Fitting a nanobody to an alanine-rich helical surface

A surface made largely of alanine and glycine poses a chemical problem for a binder. Such residues offer little to grip and no side-chain hydrogen bonds, leaving only shallow nonpolar patches, the backbone and scattered larger neighbors to work with. The site considered here, on an antibiotic biosynthesis monooxygenase from Glycomyces, is of this kind. Every structure and every judgment of binding below comes from computation rather than experiment.

The target sequence is: MRSHRPHHNARAAPVQSSIGSGYGGAMIVVHAYVYAQTEHREAYRAGLQAMREATLAGDAGCLEYSVWADSDDPDKFVFVERWTDLASLKAHIDAPHHVGASAALEALRARPADIHVFEAEPIDL

The starting nanobody is: QVQLVETGGGLVQPGGSLRLSCTASGFDDKGAFMTWYRQAPGKQRELVAVIVLASGVTNYTDSVRGRFTISRDNTKNMVYLQMNSLKPEDTAVYYCNVVPNPSWGQGTQVTVSS

Residues are numbered sequentially along each chain, without an antibody numbering scheme.

The nanobody lies across two helical stretches of the target. Its F33, in CDR1, bridges them, touching target G47, A101, A104 and L105. In CDR2, V50, V52 and V57 together cover target A103, A104, A107 and L108, while N59 hydrogen-bonds to the backbone of A103. In CDR3, V99 rests on target A50, and P100 on target E53 and A54. From the framework, Y37 and W104 meet target P96, with Y37 also bonding to its backbone, and L47 lies against the target's V99. This is the initial working design. Each variant carries substitutions in the nanobody and replaces the working design only if it ranks better.

The first variant combines V52T and V57W in CDR2 and ranks far worse. The valines covered target A104, A107 and L108, but the variant cannot be placed reliably on the target. Threonine brings a hydroxyl to a nonpolar patch and tryptophan adds considerable bulk, so either could be responsible.

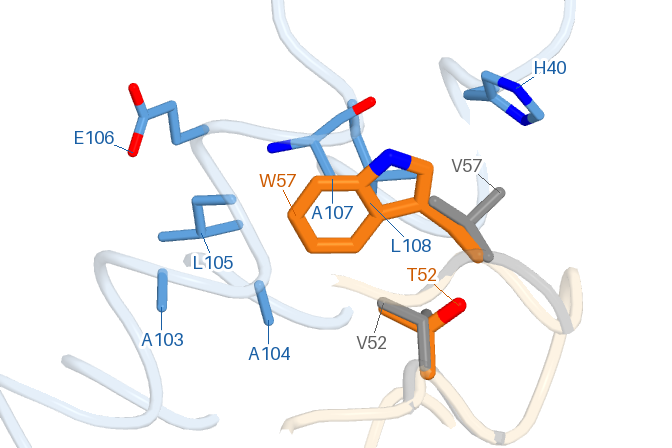
V52T and V57W, laid onto the earlier pose near target A104, A107 and L108, with old side chains gray, new ones orange and target residues blue. Here and below, any dashes link polar atoms that lie close in one sampled model; the text goes by what most predictions agree on, which may be fewer bonds.

N59S, also in CDR2, is predicted to bind far worse. Asparagine reached the backbone of target A103, whereas serine yields no trustworthy model of the complex. Serine can form hydrogen bonds too, but it may be too short to make this one.

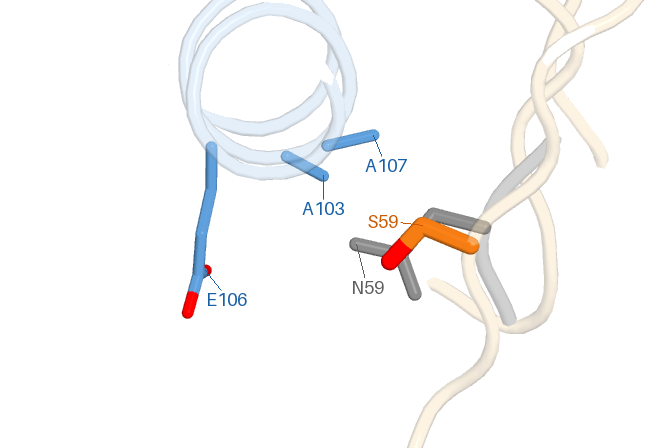
N59S beside target A103, E106 and A107.

Pairing G31P in CDR1 with V52A gives a variant that ranks far worse. Glycine only grazed target A46, G47 and A50, and proline makes no consistent contact. Alanine gives up the valine's hold on target A104 and merely brushes L108, although nanobody N59 gains packing against A103. Lost nonpolar coverage and a stiffened loop are both plausible causes.

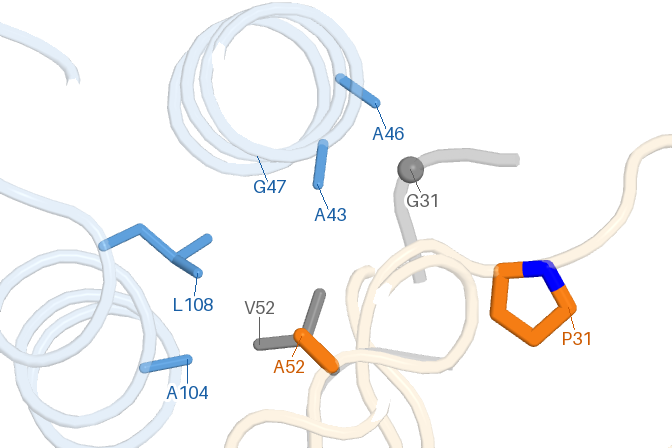
G31P and V52A with target A46, G47, A104 and L108.

G31A with F33L, both in CDR1, also ranks far worse. The glycine's light touch and the ring's broad contact across both helices give way to a complex too uncertain to interpret. Leucine is hydrophobic but lacks a flat face, and alanine restricts the backbone more than glycine does. This pair cannot separate the two effects.

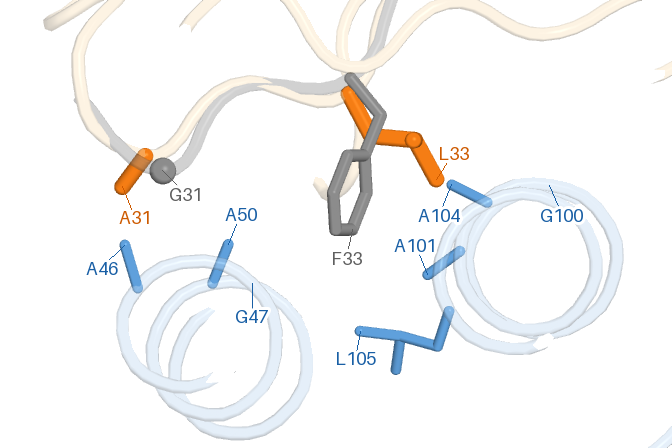
G31A and F33L, laid onto the earlier pose near target G47, A50, A101 and A104.

In CDR3, V99W is predicted to bind worse. Valine touched target A50, and tryptophan extends to M51, A54, H97 and A101, with a hydrogen bond to the backbone of H97. Nanobody V57 picks up target H40, while nanobody P100 loses target E53. The large ring may shift the fit of its neighbors, and the added contacts bring no net benefit.

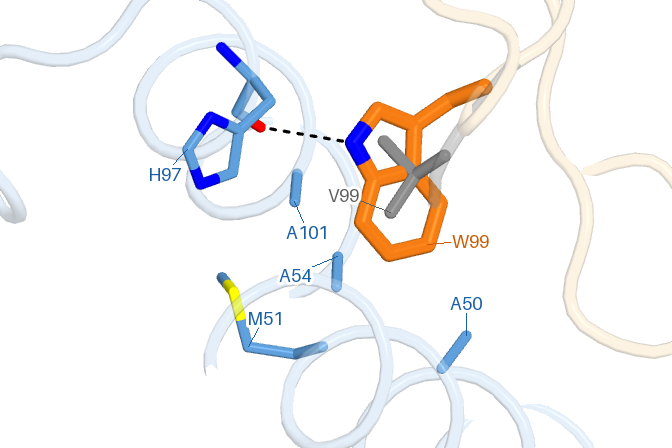
V99W among target A50, M51, A54, H97 and A101.

The combination of F33Y and N59E ranks far worse. Phenylalanine packed between the helices and asparagine bonded to the backbone of target A103, but no dependable pose emerges for their replacements. Tyrosine adds a polar tip, while glutamate cannot donate a hydrogen bond to a backbone carbonyl and may be repelled by target E106. Either substitution could do the harm.

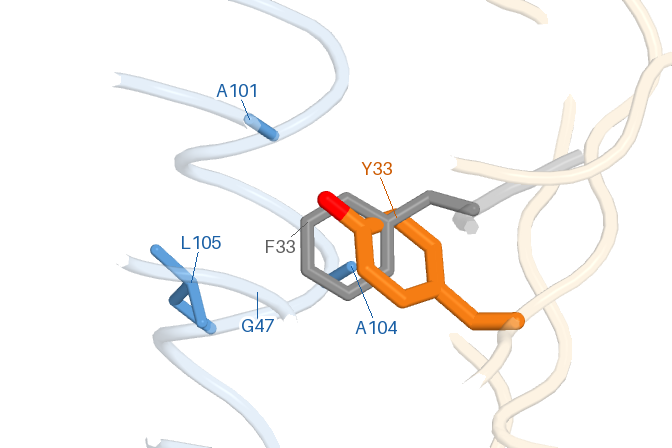
The F33Y substitution near target G47, A101, A104 and L105.

P100V, in CDR3, ranks better. Valine trades the proline's contacts with target E53 and A54 for one with A50, which nanobody V99 relinquishes. Nanobody Y37 also gains a hydrogen bond to the backbone of target G100, so the benefit may come from a small resettling of the interface. The working design now carries V100.

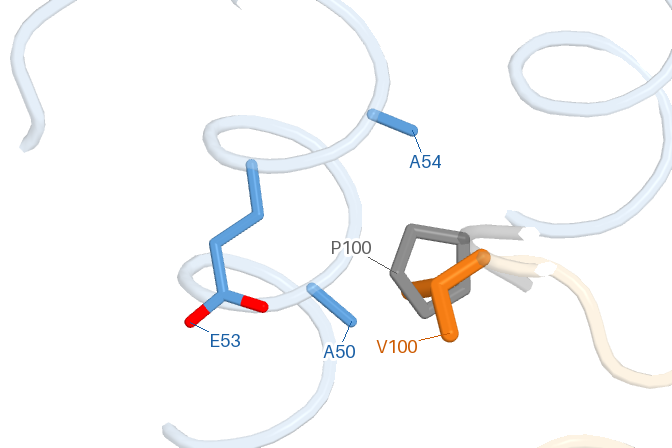
P100V beside target A50, E53 and A54.

With N59R, predicted binding is far worse. In the working design, asparagine hydrogen-bonds both to the backbone of target A103 and to E106. Arginine packs against E106 and forms a salt bridge with it, but abandons the backbone. An exposed charge pair, competing with water, appears to be a poor exchange for that short polar link.

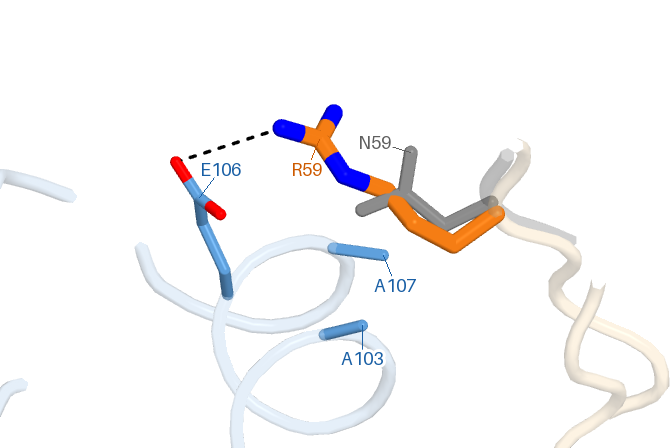
N59R with target A103, E106 and A107.

F33Y on its own ranks far worse. Tyrosine keeps target G47, A104 and L105 and hydrogen-bonds to the backbone of A43, but loses A101. Elsewhere, nanobody V52 lets go of target A104, N59 of target E106, and W104 of target P96. Accommodating the hydroxyl seems to displace the nanobody, with costs well beyond the substituted position.

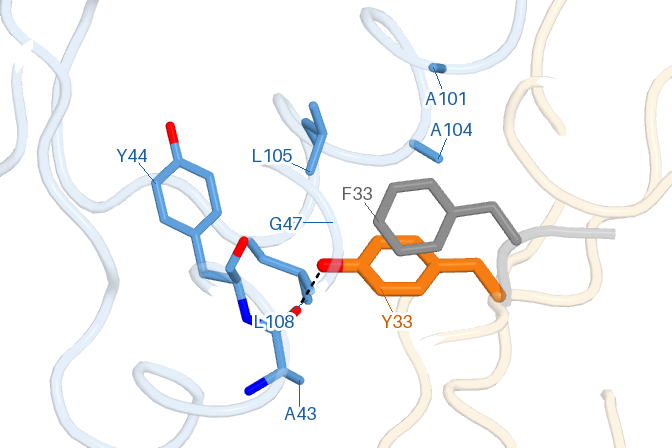
F33Y among target A43, G47, A101, A104 and L105.

A variant carrying F33G and the CDR2 substitution S55R is predicted to bind far worse. Glycine retains none of the ring's steady contacts. Serine only skimmed target H40 and L108, whereas arginine packs against H40 and hydrogen-bonds to it. The missing ring is the likelier cause, though arginine's own effect remains unknown.

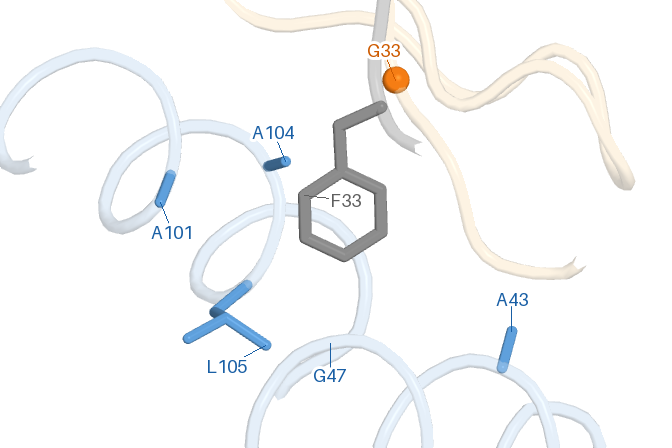
The F33G substitution facing target G47, A101, A104 and L105.

V100K ranks about the same as the working design. Lysine preserves the valine's contact with target A50 and adds packing and a salt bridge with E53. The cost of ordering a flexible side chain and shedding its water may cancel the attraction. Valine is retained.

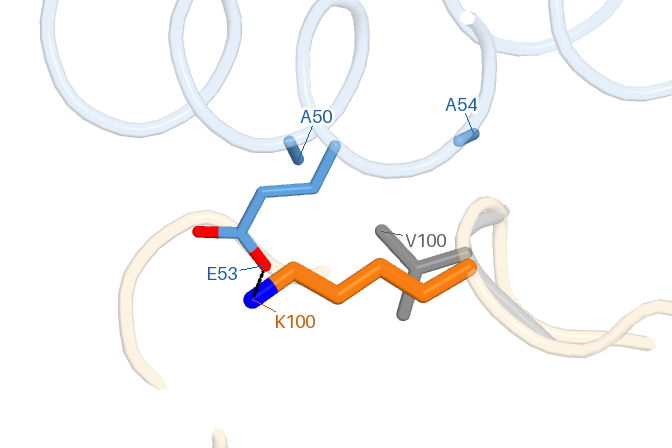
V100K near target A50, E53 and A54.

S55D together with V100P ranks better. Aspartate replaces the serine's glancing contact with packing and a hydrogen bond to target H40, while the restored proline covers target A50, E53 and A54. Nanobody V99 returns to A50 and leaves A101, and the bonds from Y37 to target G100 and from N59 to target E106 disappear. This becomes the working design. It differs from the start only by S55D, yet outranks a design that had already surpassed the start, so aspartate is beneficial in its own right.

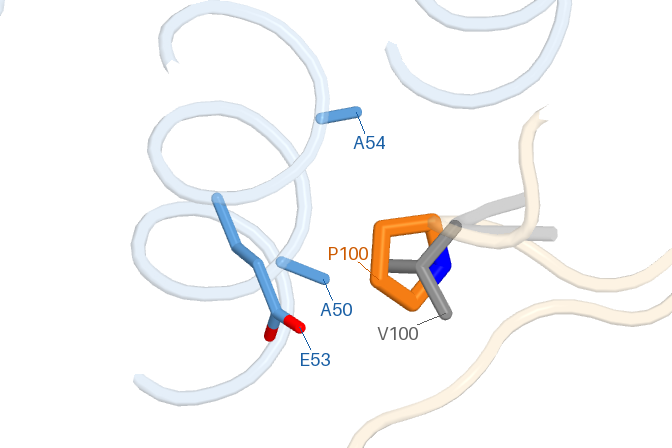
The V100P substitution against target A50, E53 and A54.

V50I in CDR2, combined with P100S, is predicted to bind far worse. Isoleucine keeps target A104 but exchanges A103 for L108. Serine keeps target A50 and bonds to the backbone of M51, but loses E53 and A54. Nanobody F33 shifts from target A101 toward L108, and nanobody V99 takes up A101. In the framework, Y37 loses its packing on target P96, and L47 on target V99. The whole interface seems to slip, and neither substitution can be singled out.

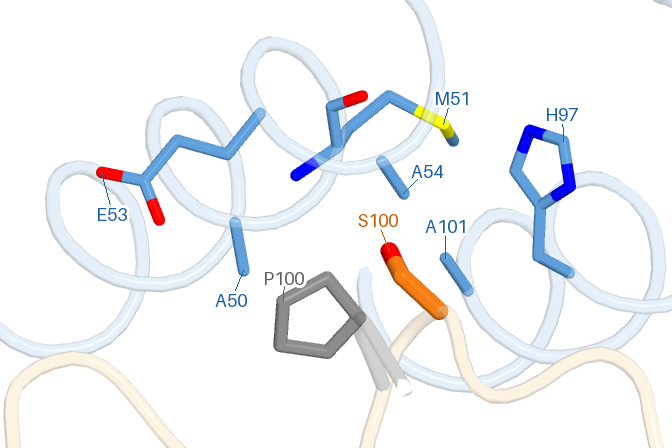
The P100S substitution with target A50, M51, E53 and A54.

D55A ranks worse. Aspartate packed against target H40 and hydrogen-bonded to it, whereas alanine only grazes H40, A43 and L108. The comparison supports a useful polar interaction at this edge of the site.

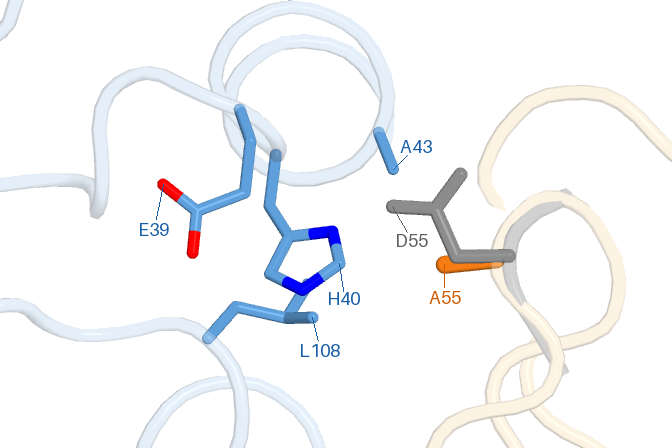
D55A near target H40, A43 and L108.

Predicted binding is also worse with F33V. Of the ring's partners, target G47, A101, A104 and L105, valine keeps only A104. Nanobody V50 gains a contact with target G100, which does not compensate. A small branched side chain apparently cannot span the two helices.

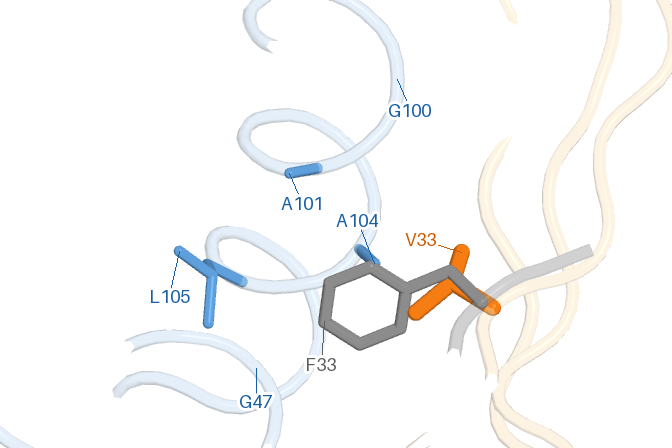
F33V facing target G47, A101, A104 and L105.

V52I ranks worse as well. Valine and isoleucine both lie against target A104 and L108, so the contacts do not explain the difference. There may simply be little room for another carbon.

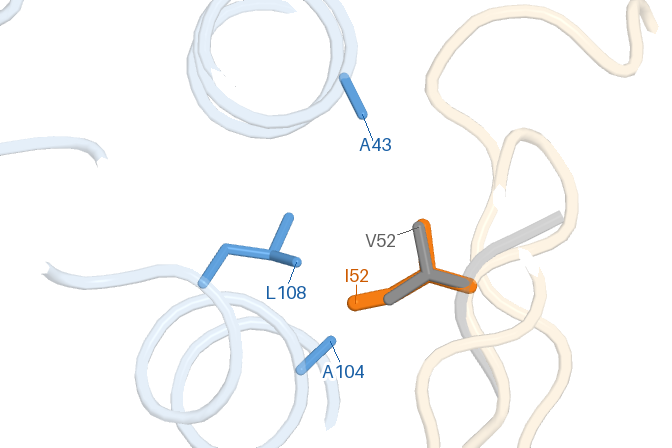
V52I beside target A104 and L108.

The variant with F33L and P100A is predicted to bind far worse. Leucine holds only target A104 of the ring's former partners, and alanine keeps target A50 while losing E53 and A54. Nanobody V99 gains target A101. Coverage shrinks at both substituted positions, and each may contribute to the decline.

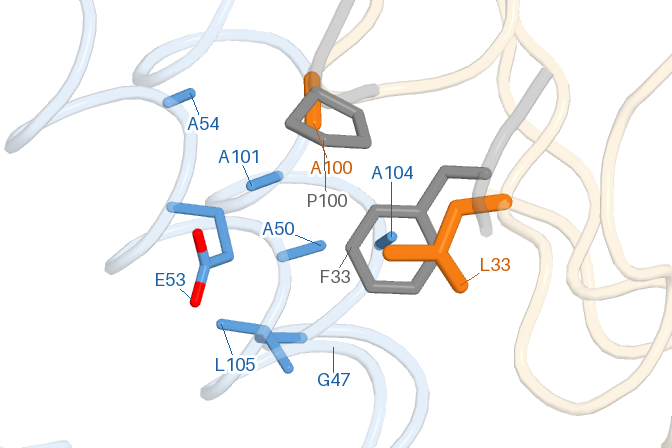
F33L and P100A with target G47, A50, E53, A54 and A104.

V99I ranks better. Isoleucine preserves the valine's contact with target A50 and reaches across to target G100 and A101. One extra carbon seems to fill space between the helices without the disturbance that accompanied tryptophan. I99 joins the working design.

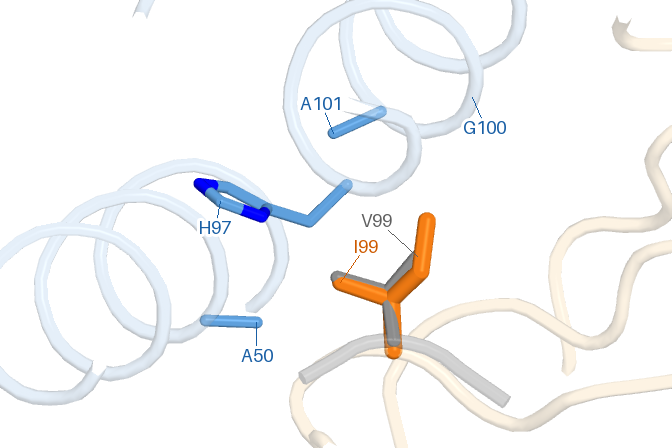
V99I among target A50, H97, G100 and A101.

In CDR2, A54V is predicted to bind worse. Both alanine and valine rest against target A43, so the larger side chain finds no new partner. Crowding is possible, but the contacts leave the cause open.

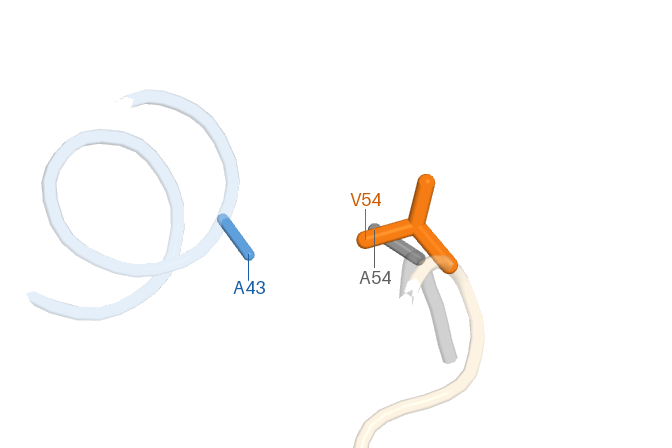
A54V against target A43.

The best design overall therefore carries S55D and V99I, with position 100 back at proline. It ranks far better than the start, and its interface is modelled with confidence.

Its sequence is: QVQLVETGGGLVQPGGSLRLSCTASGFDDKGAFMTWYRQAPGKQRELVAVIVLADGVTNYTDSVRGRFTISRDNTKNMVYLQMNSLKPEDTAVYYCNVIPNPSWGQGTQVTVSS

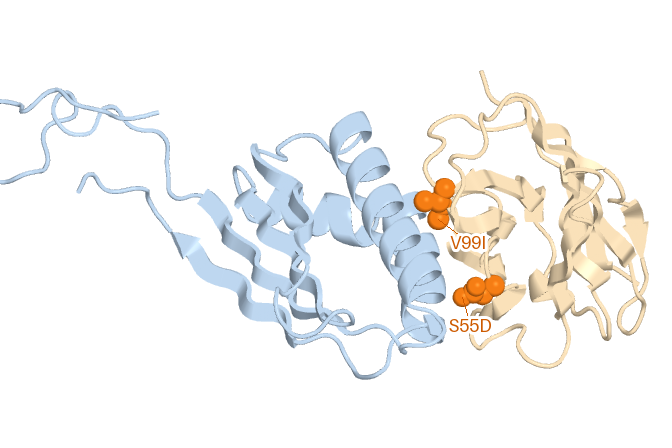
The final complex, with the target pale blue, the nanobody pale orange and the side chains that differ from the start shown as orange spheres.

For this target, the predictions favor close nonpolar packing flanked by short polar side chains. At the center, nanobody position 33 calls for phenylalanine, whose flat ring spans target G47, A101, A104 and L105. Isoleucine at nanobody position 99 likewise joins the helices. At the edges, asparagine at 59 reaches the backbone of target A103, and aspartate at 55 engages target H40. Valine at 52 and alanine at 54 are preferred to their slightly larger replacements. The valines at 50 and 57 and the glycine at 31 are reasonable to keep, though they were changed only in pairs. Framework Y37, L47 and W104 complete the interface but were never varied. Position 100 is more tolerant: the best design has proline, but valine outranked it and lysine matched valine before D55 was present.

The predictions argue against shrinking the ring at 33 or giving it a hydroxyl, against serine or arginine at 59, and against tryptophan at 99. On this shallow surface, a new salt bridge or hydrogen bond is no guarantee of better predicted binding, especially when it comes at the expense of the existing fit.